Substitutions in an antibody Fv against a Vibrio IclR family regulator

The target was an IclR family transcriptional regulator from Vibrio, possibly a single domain of it.

Target sequence: MRSQVGDRLPLAATGVGKALMLDMPKMEWQRLISNQTILDVEQMMNRMDQYAKGGYSFDLEDNDDLVRCVAVPIRNKNGNIIAAISVTSIKDYMDDQRMKELIPIIQSYSEEISKQLN

Starting heavy chain (HC) and light chain (LC), each numbered sequentially: VH: EVQLVESGGDLVKPGGSLKLSCAASGFTFRIAIMSWVRQTPDKRLEWVATIYPQSIVIYYPDTVKGRFTISRDNAKNTLYLQMSSLKSEDTAMYYCTRSTFDLRRLSLIMEYWGQGTSVTVSS VL: NIMMTQSPSSLAVSAGEKVTMNCKSSQSLYNSGNGVNFLAWYQQKPGQSPKLLIYWASTRASGVPDRFTGSGSGTDFTLTISSVQTEDLAVYYCHQELSWSSWTFGGGTKLEIK

Predicted structure:
Amino acid sequence: MRSQVGDRLPLAATGVGKALMLDMPKMEWQRLISNQTILDVEQMMNRMDQYAKGGYSFDLEDNDDLVRCVAVPIRNKNGNIIAAISVTSIKDYMDDQRMKELIPIIQSYSEEISKQLN
Amino acid sequence: EVQLVESGGDLVKPGGSLKLSCAASGFTFRIAIMSWVRQTPDKRLEWVATIYPQSIVIYYPDTVKGRFTISRDNAKNTLYLQMSSLKSEDTAMYYCTRSTFDLRRLSLIMEYWGQGTSVTVSS
Amino acid sequence: NIMMTQSPSSLAVSAGEKVTMNCKSSQSLYNSGNGVNFLAWYQQKPGQSPKLLIYWASTRASGVPDRFTGSGSGTDFTLTISSVQTEDLAVYYCHQELSWSSWTFGGGTKLEIK
């Protein structure tokens, strides 16, 4: 799905959006996720728990049947999430193993970006 | 400039143990994907181990799994290979390598190689 | 594992001649999502460690002379040296970079200069 000018993807519908949500209370996760059509709310809440613990998020074909994303938050010196960085490819390349490989790589880039912001 | 300097290669008997080191400089070591690659006397190249940042992901081929342990010390910018239960087939030149991650292509390129350290396993 | 097969195992040519060597993978190294073939070539001169020549099948690494050309796609790849120089005496290895959990190399092609 491609966004048009003036359109917004729902925050819980993208890997980047979920990475921006990691520090939110679970009630805010539930509110944002419940606004999604078709998504299994209980399953996504369980995923958000895993993401928050791990400091990353995935897009598992949530917007495109062939597309996957790994996203991580960028934090300021106070530890607050101020942005997210993501990488995206087709699922044939971004299989479960590749996505796990990418987490520590992208987290390391995010940490270097955070150092430059201070 | 990127520098990788291996050390610790020696002559050892079968069944013995040896620990190799690789001193790294000229790059941010803690974010690098590091590997050991060996070259056997017949000049074949064999990958031996890979370690990711934070030591979270580690890979070995079946030929060394359970006998070799890759590790890193990010405070000392040093990569290690602990070898045990050594066999004559482990005789090789052992290279330390650093892969370069390309964010746009999502690729790893094994770009930098050290000079190697020689391991001989012989009776 | 992705098997990498190189041919020929060795060859000898005179300086100034064109050289072609081949690398075949047991599965495709091309991914349309990334737009590249995950294939690299390395040069190892006598007494030296391997040096990256070509990555993504056809991109020359920094400082590599124009006489070195990588080509091919999918499972079949070629390294060509358009006019061989005496300093090109080396073993040349191909290497797949698609599987990060099982890095594999070709057996090498030894180039000798008469």

All structures and effects described here were predicted by computer, and none was measured in the lab.

The first design carried LC L98Y. In the starting antibody, which served as the reference, this CDR-L3 leucine lay against target Y93 and hydrogen-bonded to target R98 through its backbone. In the presence of the tyrosine, predicted binding appeared unaffected. Both contacts persisted, suggesting that the larger ring was accommodated but added little. The reference stayed as it was.

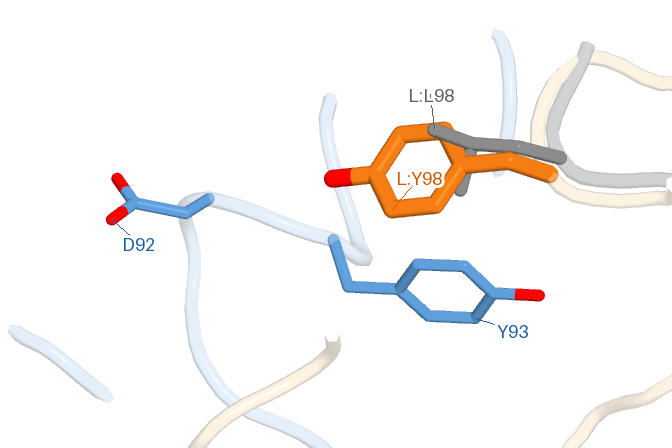
LC L98Y near target D92 and Y93, with the old side chain in gray, the new one in orange and target residues in blue. The close-ups each come from a single predicted structure, whose polar contacts are dashed; some don't hold up in repeat predictions, and the text doesn't count them.

The next design combined HC V57N + LC W100E. The CDR-H2 valine only grazed target K100 and P104, while the CDR-L3 tryptophan rested on target R98, E101 and L102. The predicted outcome was a greatly destabilized complex, and the pair was dropped. The antibody could not be placed reliably, so no new contacts could be read. Trading a broad ring for a carboxylate near target E101 plausibly cost packing and added repulsion, although the asparagine may also have contributed.

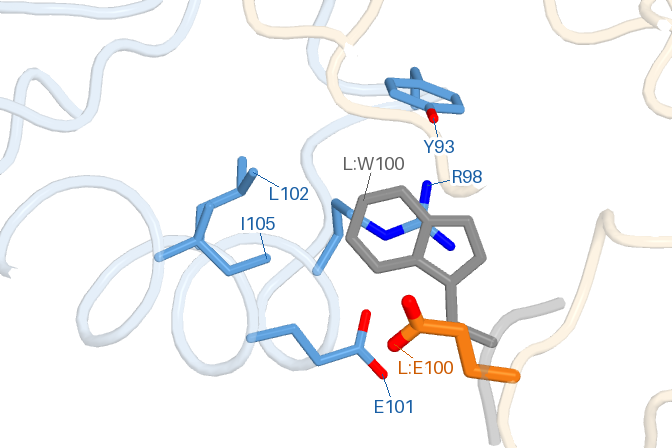
LC W100E, laid onto the earlier design's pose, with target Y93, R98, E101, L102 and I105.

HC V57T + LC S101D changed the same lightly engaged valine, along with a CDR-L3 serine that hydrogen-bonded to target Q97. Predicted binding went down sharply, and neither substitution was kept. The binding geometry again became uncertain. An aspartate may have been unwelcome so near target E101, but this design and the previous one both made HC position 57 polar, so that explanation remained open too.

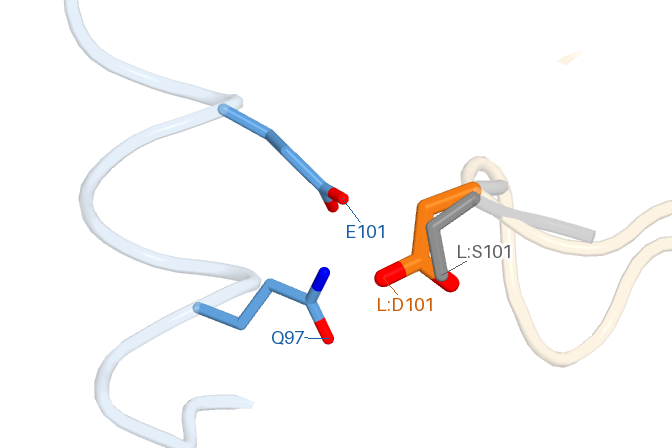
LC S101D, laid onto the earlier design's pose, with target Q97 and E101.

HC L106V shortened a CDR-H3 leucine that touched V87, on a target strand, and made a backbone hydrogen bond to Y93, in a target loop. According to the prediction, it made the antibody better at holding the target. The valine kept those interactions and also packed against target Y93 and L102. Elsewhere, HC F101 reached target V87 and LC N31 bonded to target S89, while LC N34 left target Y93 and bonded to the backbone of target T88. The compact side chain probably let the surrounding loops settle more snugly. This design became the reference.

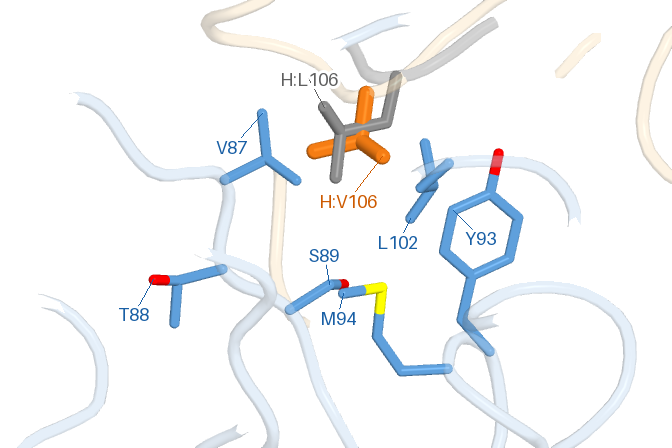
HC L106V among target V87, T88, S89, Y93, M94 and L102.

HC V106Y then put an aromatic ring in place of the valine lying among target V87, Y93 and L102. Predicted affinity diminished versus the reference. The tyrosine kept the backbone bond but packed only on target V87, and both HC F101 and HC L103 lost contact with that residue. The ring was probably too bulky for the site and displaced its neighbors. Valine was retained.

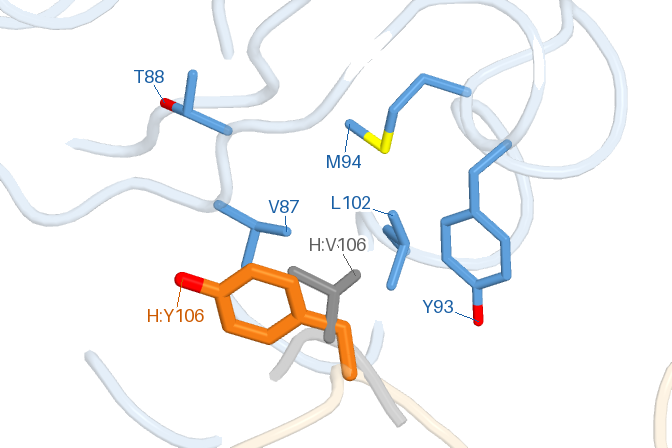
HC V106Y with target V87, T88, Y93, M94 and L102.

LC W100Y exchanged one aromatic residue for another where the tryptophan covered target R98, E101 and L102. With the tyrosine present, modelled binding appeared greatly diminished, and no dependable arrangement of the complex emerged. Because this substitution came alone, it showed how sensitive the position was. Neither tyrosine nor the earlier glutamate offers the broad nonpolar face of an indole, which may be what this stretch of target helix required. The tryptophan stayed.

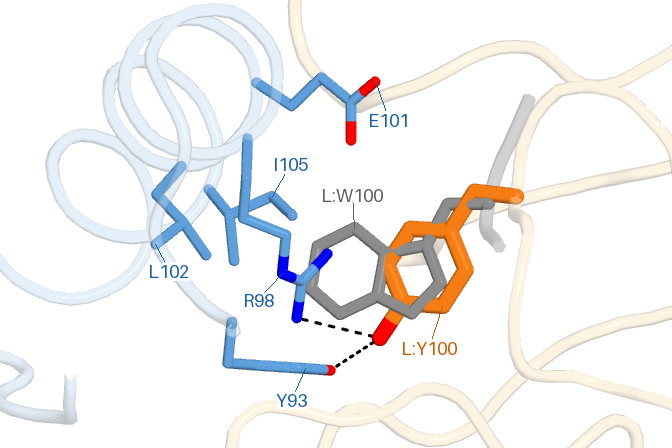
LC W100Y with target Y93, R98, E101, L102 and I105.

HC R30V + HC I31G trimmed adjacent CDR-H1 residues. The arginine formed salt bridges with target E111 and E112 while sitting close to the like-charged target K115, and the isoleucine touched target S108 and E112. The computed outcome was a complex of essentially unchanged stability. Both new residues merely brushed target S108, but HC T28 bonded to target E112, HC Q54 bonded to target Q107 and HC P53 met target P104. These gains may have offset the losses, and exposed salt bridges often contribute little, especially beside a repelling charge. The pair was not carried forward.

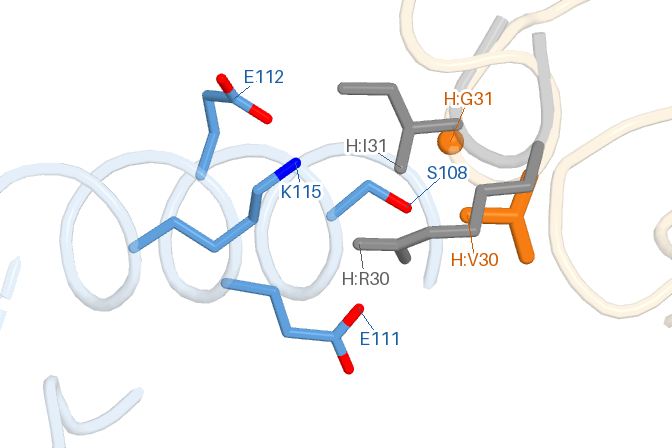
HC R30V + HC I31G with target S108, E111, E112 and K115.

HC Y52F + LC F38Y removed a hydroxyl from a CDR-H2 ring lying on target E101 and I105, and added one to a CDR-L1 ring lying on target Y93. Predicted binding went up. Each ring kept its partners, while HC P53 gained contact with target I105, HC Q54 with target P104 and HC R30 packed on target E112. In exchange, LC N34 lost its hydrogen bonds to target T88 and S89, and HC L103 left target Y109. A less polar ring may have let CDR-H2 sit closer to the helix, but neither substitution was tested alone. Both entered the new reference.

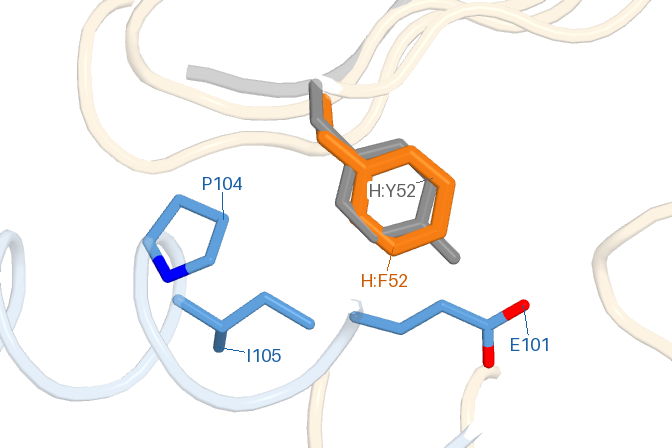
HC Y52F with target E101, P104 and I105.

HC R30A + HC F52R removed the arginine paired with target E111 and E112 and introduced another in place of the ring on target E101 and I105. The prediction made this antibody much worse at holding the target. The alanine found no lasting partner. The new arginine touched target E101 and bonded to its backbone, but formed no salt bridge, and both it and HC P53 lost target I105. Since an earlier design had tolerated losing HC R30, the loss of nonpolar cover on target I105 was the likelier cause, though not an isolated one. The reference was kept.

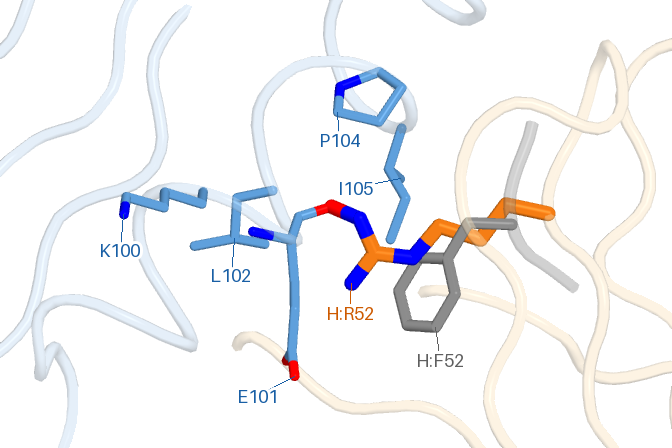
HC F52R with target K100, E101, L102, P104 and I105.

HC Y59D + LC G33S replaced a CDR-H2 tyrosine that hydrogen-bonded to target Q97 and E101 and leaned on the latter, together with a CDR-L1 glycine that scarcely reached target I90. Predicted affinity fell below that of the reference, and the pair was set aside. The aspartate still bonded to target Q97 but now placed a negative charge close to target E101. The serine gained a bond to target S89, while several CDR-H1 contacts loosened. Repulsion and the missing ring probably outweighed the new hydrogen bond.

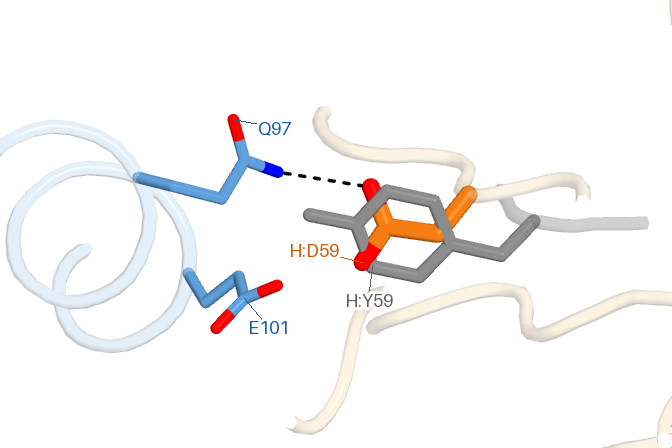
HC Y59D with target Q97 and E101.

HC L103G removed a CDR-H3 side chain that rested on target V87. In the presence of the glycine, predicted binding appeared far weaker, and the antibody's position on the target was unresolved. Glycine both takes away nonpolar surface and makes a loop more flexible, and either effect could have unsettled CDR-H3. The leucine remained in the reference.

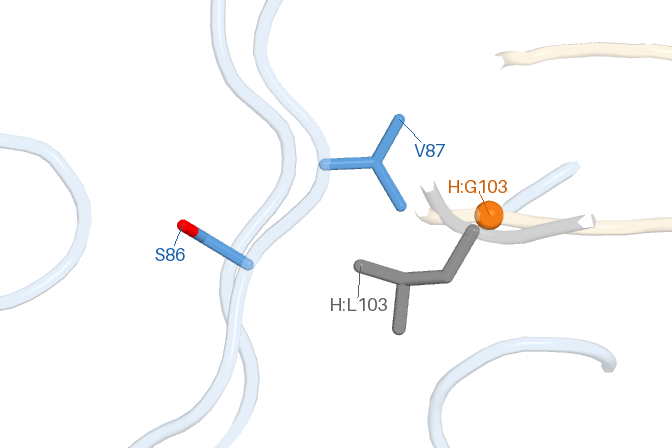
HC L103G with target S86 and V87.

HC R30N + HC I33W altered the arginine facing target E111 and E112 and a CDR-H1 isoleucine seated on target I105. The modelled outcome was a severely destabilized complex with no trustworthy structure, so neither was adopted. A tryptophan may have been too large for the space around target I105, which HC F52, P53 and F101 also touched. Its effect could not be separated from that of the asparagine.

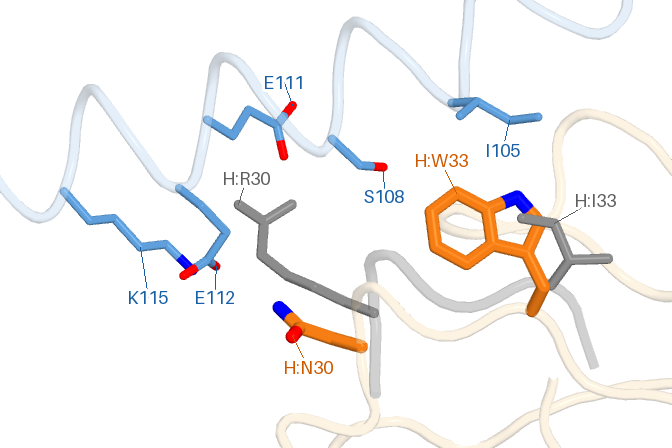
HC R30N + HC I33W with target I105, S108, E111, E112 and K115.

LC L98I returned to the leucine that lay on target Y93 and bonded through its backbone to target R98. Predicted binding stayed put, as did the reference. Isoleucine reproduced both interactions, just as tyrosine had. The position seemed tolerant, perhaps because a backbone hydrogen bond depends little on the side chain.

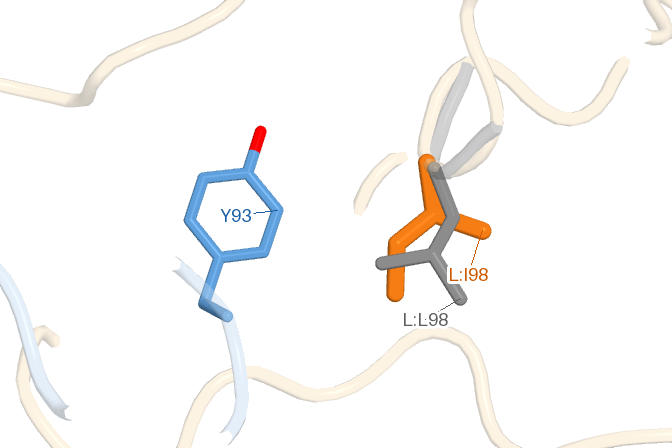
LC L98I beside target Y93.

HC V106T swapped a methyl group for a hydroxyl on the valine, which in the current reference packed against target Y93 and L102 and kept its backbone bond to Y93. According to the prediction, the antibody became worse at holding the target. The threonine preserved these contacts and touched target V87 too, while HC I31 lost target Y109, so contacts alone did not readily explain the decline. A hydroxyl in nonpolar surroundings may have given up water without finding a partner. Valine was again retained.

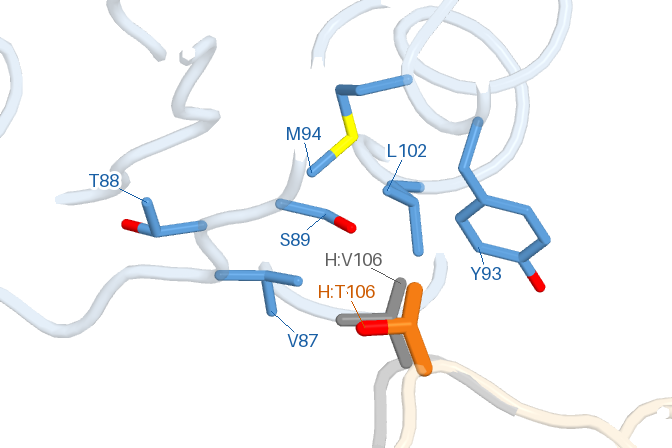
HC V106T with target V87, T88, S89, Y93, M94 and L102.

HC F101Y added a hydroxyl to the CDR-H3 phenylalanine nestled among target V87, L102, I105 and Y109. Predicted affinity dropped far below that of the reference, and the complex could not be modelled with confidence. This hydrophobic pocket between strand and helix probably offered neither room nor a hydrogen-bond partner for the extra group. The substitution was discarded.

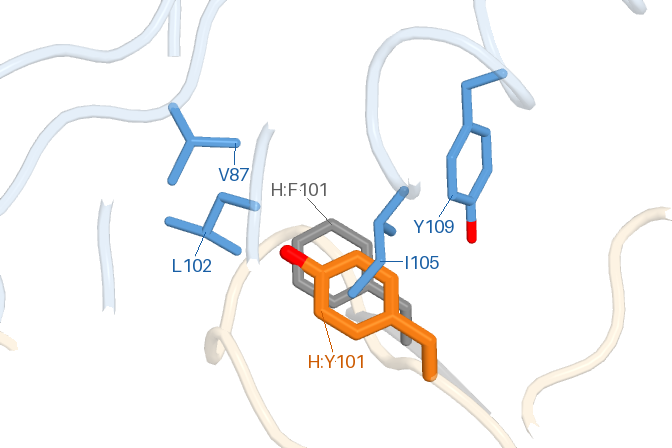
HC F101Y with target V87, L102, I105 and Y109.

HC R30Y + HC L103F placed aromatic rings at the arginine that paired with target E111 and E112 near K115, and at the leucine on target V87. With both present, predicted binding appeared enhanced. The tyrosine lay along target S108, E111 and E112 and hydrogen-bonded to E112, including its backbone, although HC T28 and I31 no longer touched that residue. The phenylalanine spread across target I85, V87, I106 and Y109. Fuller coverage of this hydrophobic patch and relief of the repulsion from target K115 could each have helped, but their shares were unknown. This design became the reference.

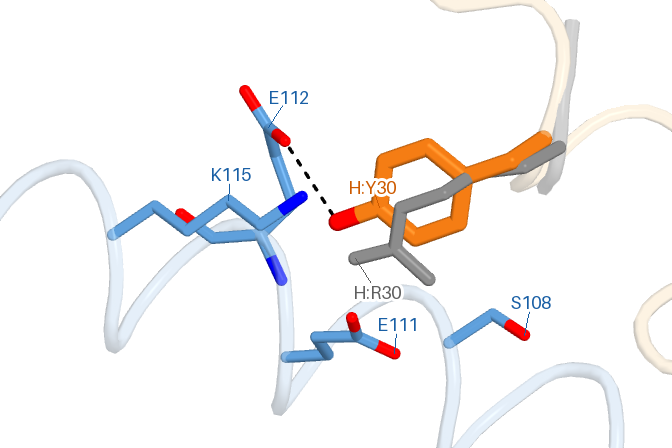
HC R30Y with target S108, E111, E112 and K115.

That design was the best overall. It carried HC R30Y + HC Y52F + HC L103F + HC L106V + LC F38Y, had a confidently modelled interface and was predicted to bind far better than the starting antibody.

Final sequences: VH: EVQLVESGGDLVKPGGSLKLSCAASGFTFYIAIMSWVRQTPDKRLEWVATIFPQSIVIYYPDTVKGRFTISRDNAKNTLYLQMSSLKSEDTAMYYCTRSTFDFRRVSLIMEYWGQGTSVTVSS VL: NIMMTQSPSSLAVSAGEKVTMNCKSSQSLYNSGNGVNYLAWYQQKPGQSPKLLIYWASTRASGVPDRFTGSGSGTDFTLTISSVQTEDLAVYYCHQELSWSSWTFGGGTKLEIK

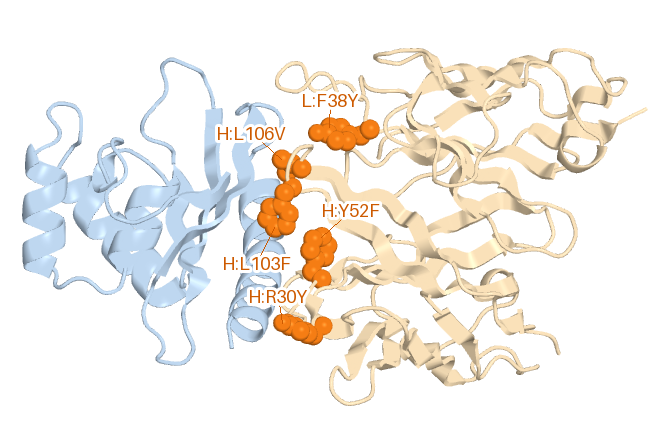
The whole final complex, with the target in pale blue, the antibody in pale orange and side chains that differ from the start as orange spheres.

For this target, the predictions favored well-fitted nonpolar side chains from CDR-H3 on the surface formed by target I85, V87, L102, I105, I106 and Y109. That meant phenylalanine at HC 101, a large hydrophobic residue at HC 103 and a small one, valine, at HC 106. Along the target helix, they favored tryptophan at LC 100, phenylalanine at HC 52 and isoleucine at HC 33, with HC Y59 and LC S101 supplying neutral hydrogen-bonding groups near target Q97 and E101. Target Y93 was held by LC N31, Y38 and L98 and by HC V106, with some freedom of choice at LC 98. At the acidic edge formed by target E111 and E112, a positive charge was dispensable, and tyrosine at HC 30 served in the best design.

The predictions disfavored a hydroxyl at HC 101 or 106, a bulky ring at HC 106, glycine at HC 103 and either replacement tried for LC W100. On the less certain evidence of paired substitutions, they also argued against acidic residues near target E101, charge or extra bulk over target I105, and polar residues at HC 57.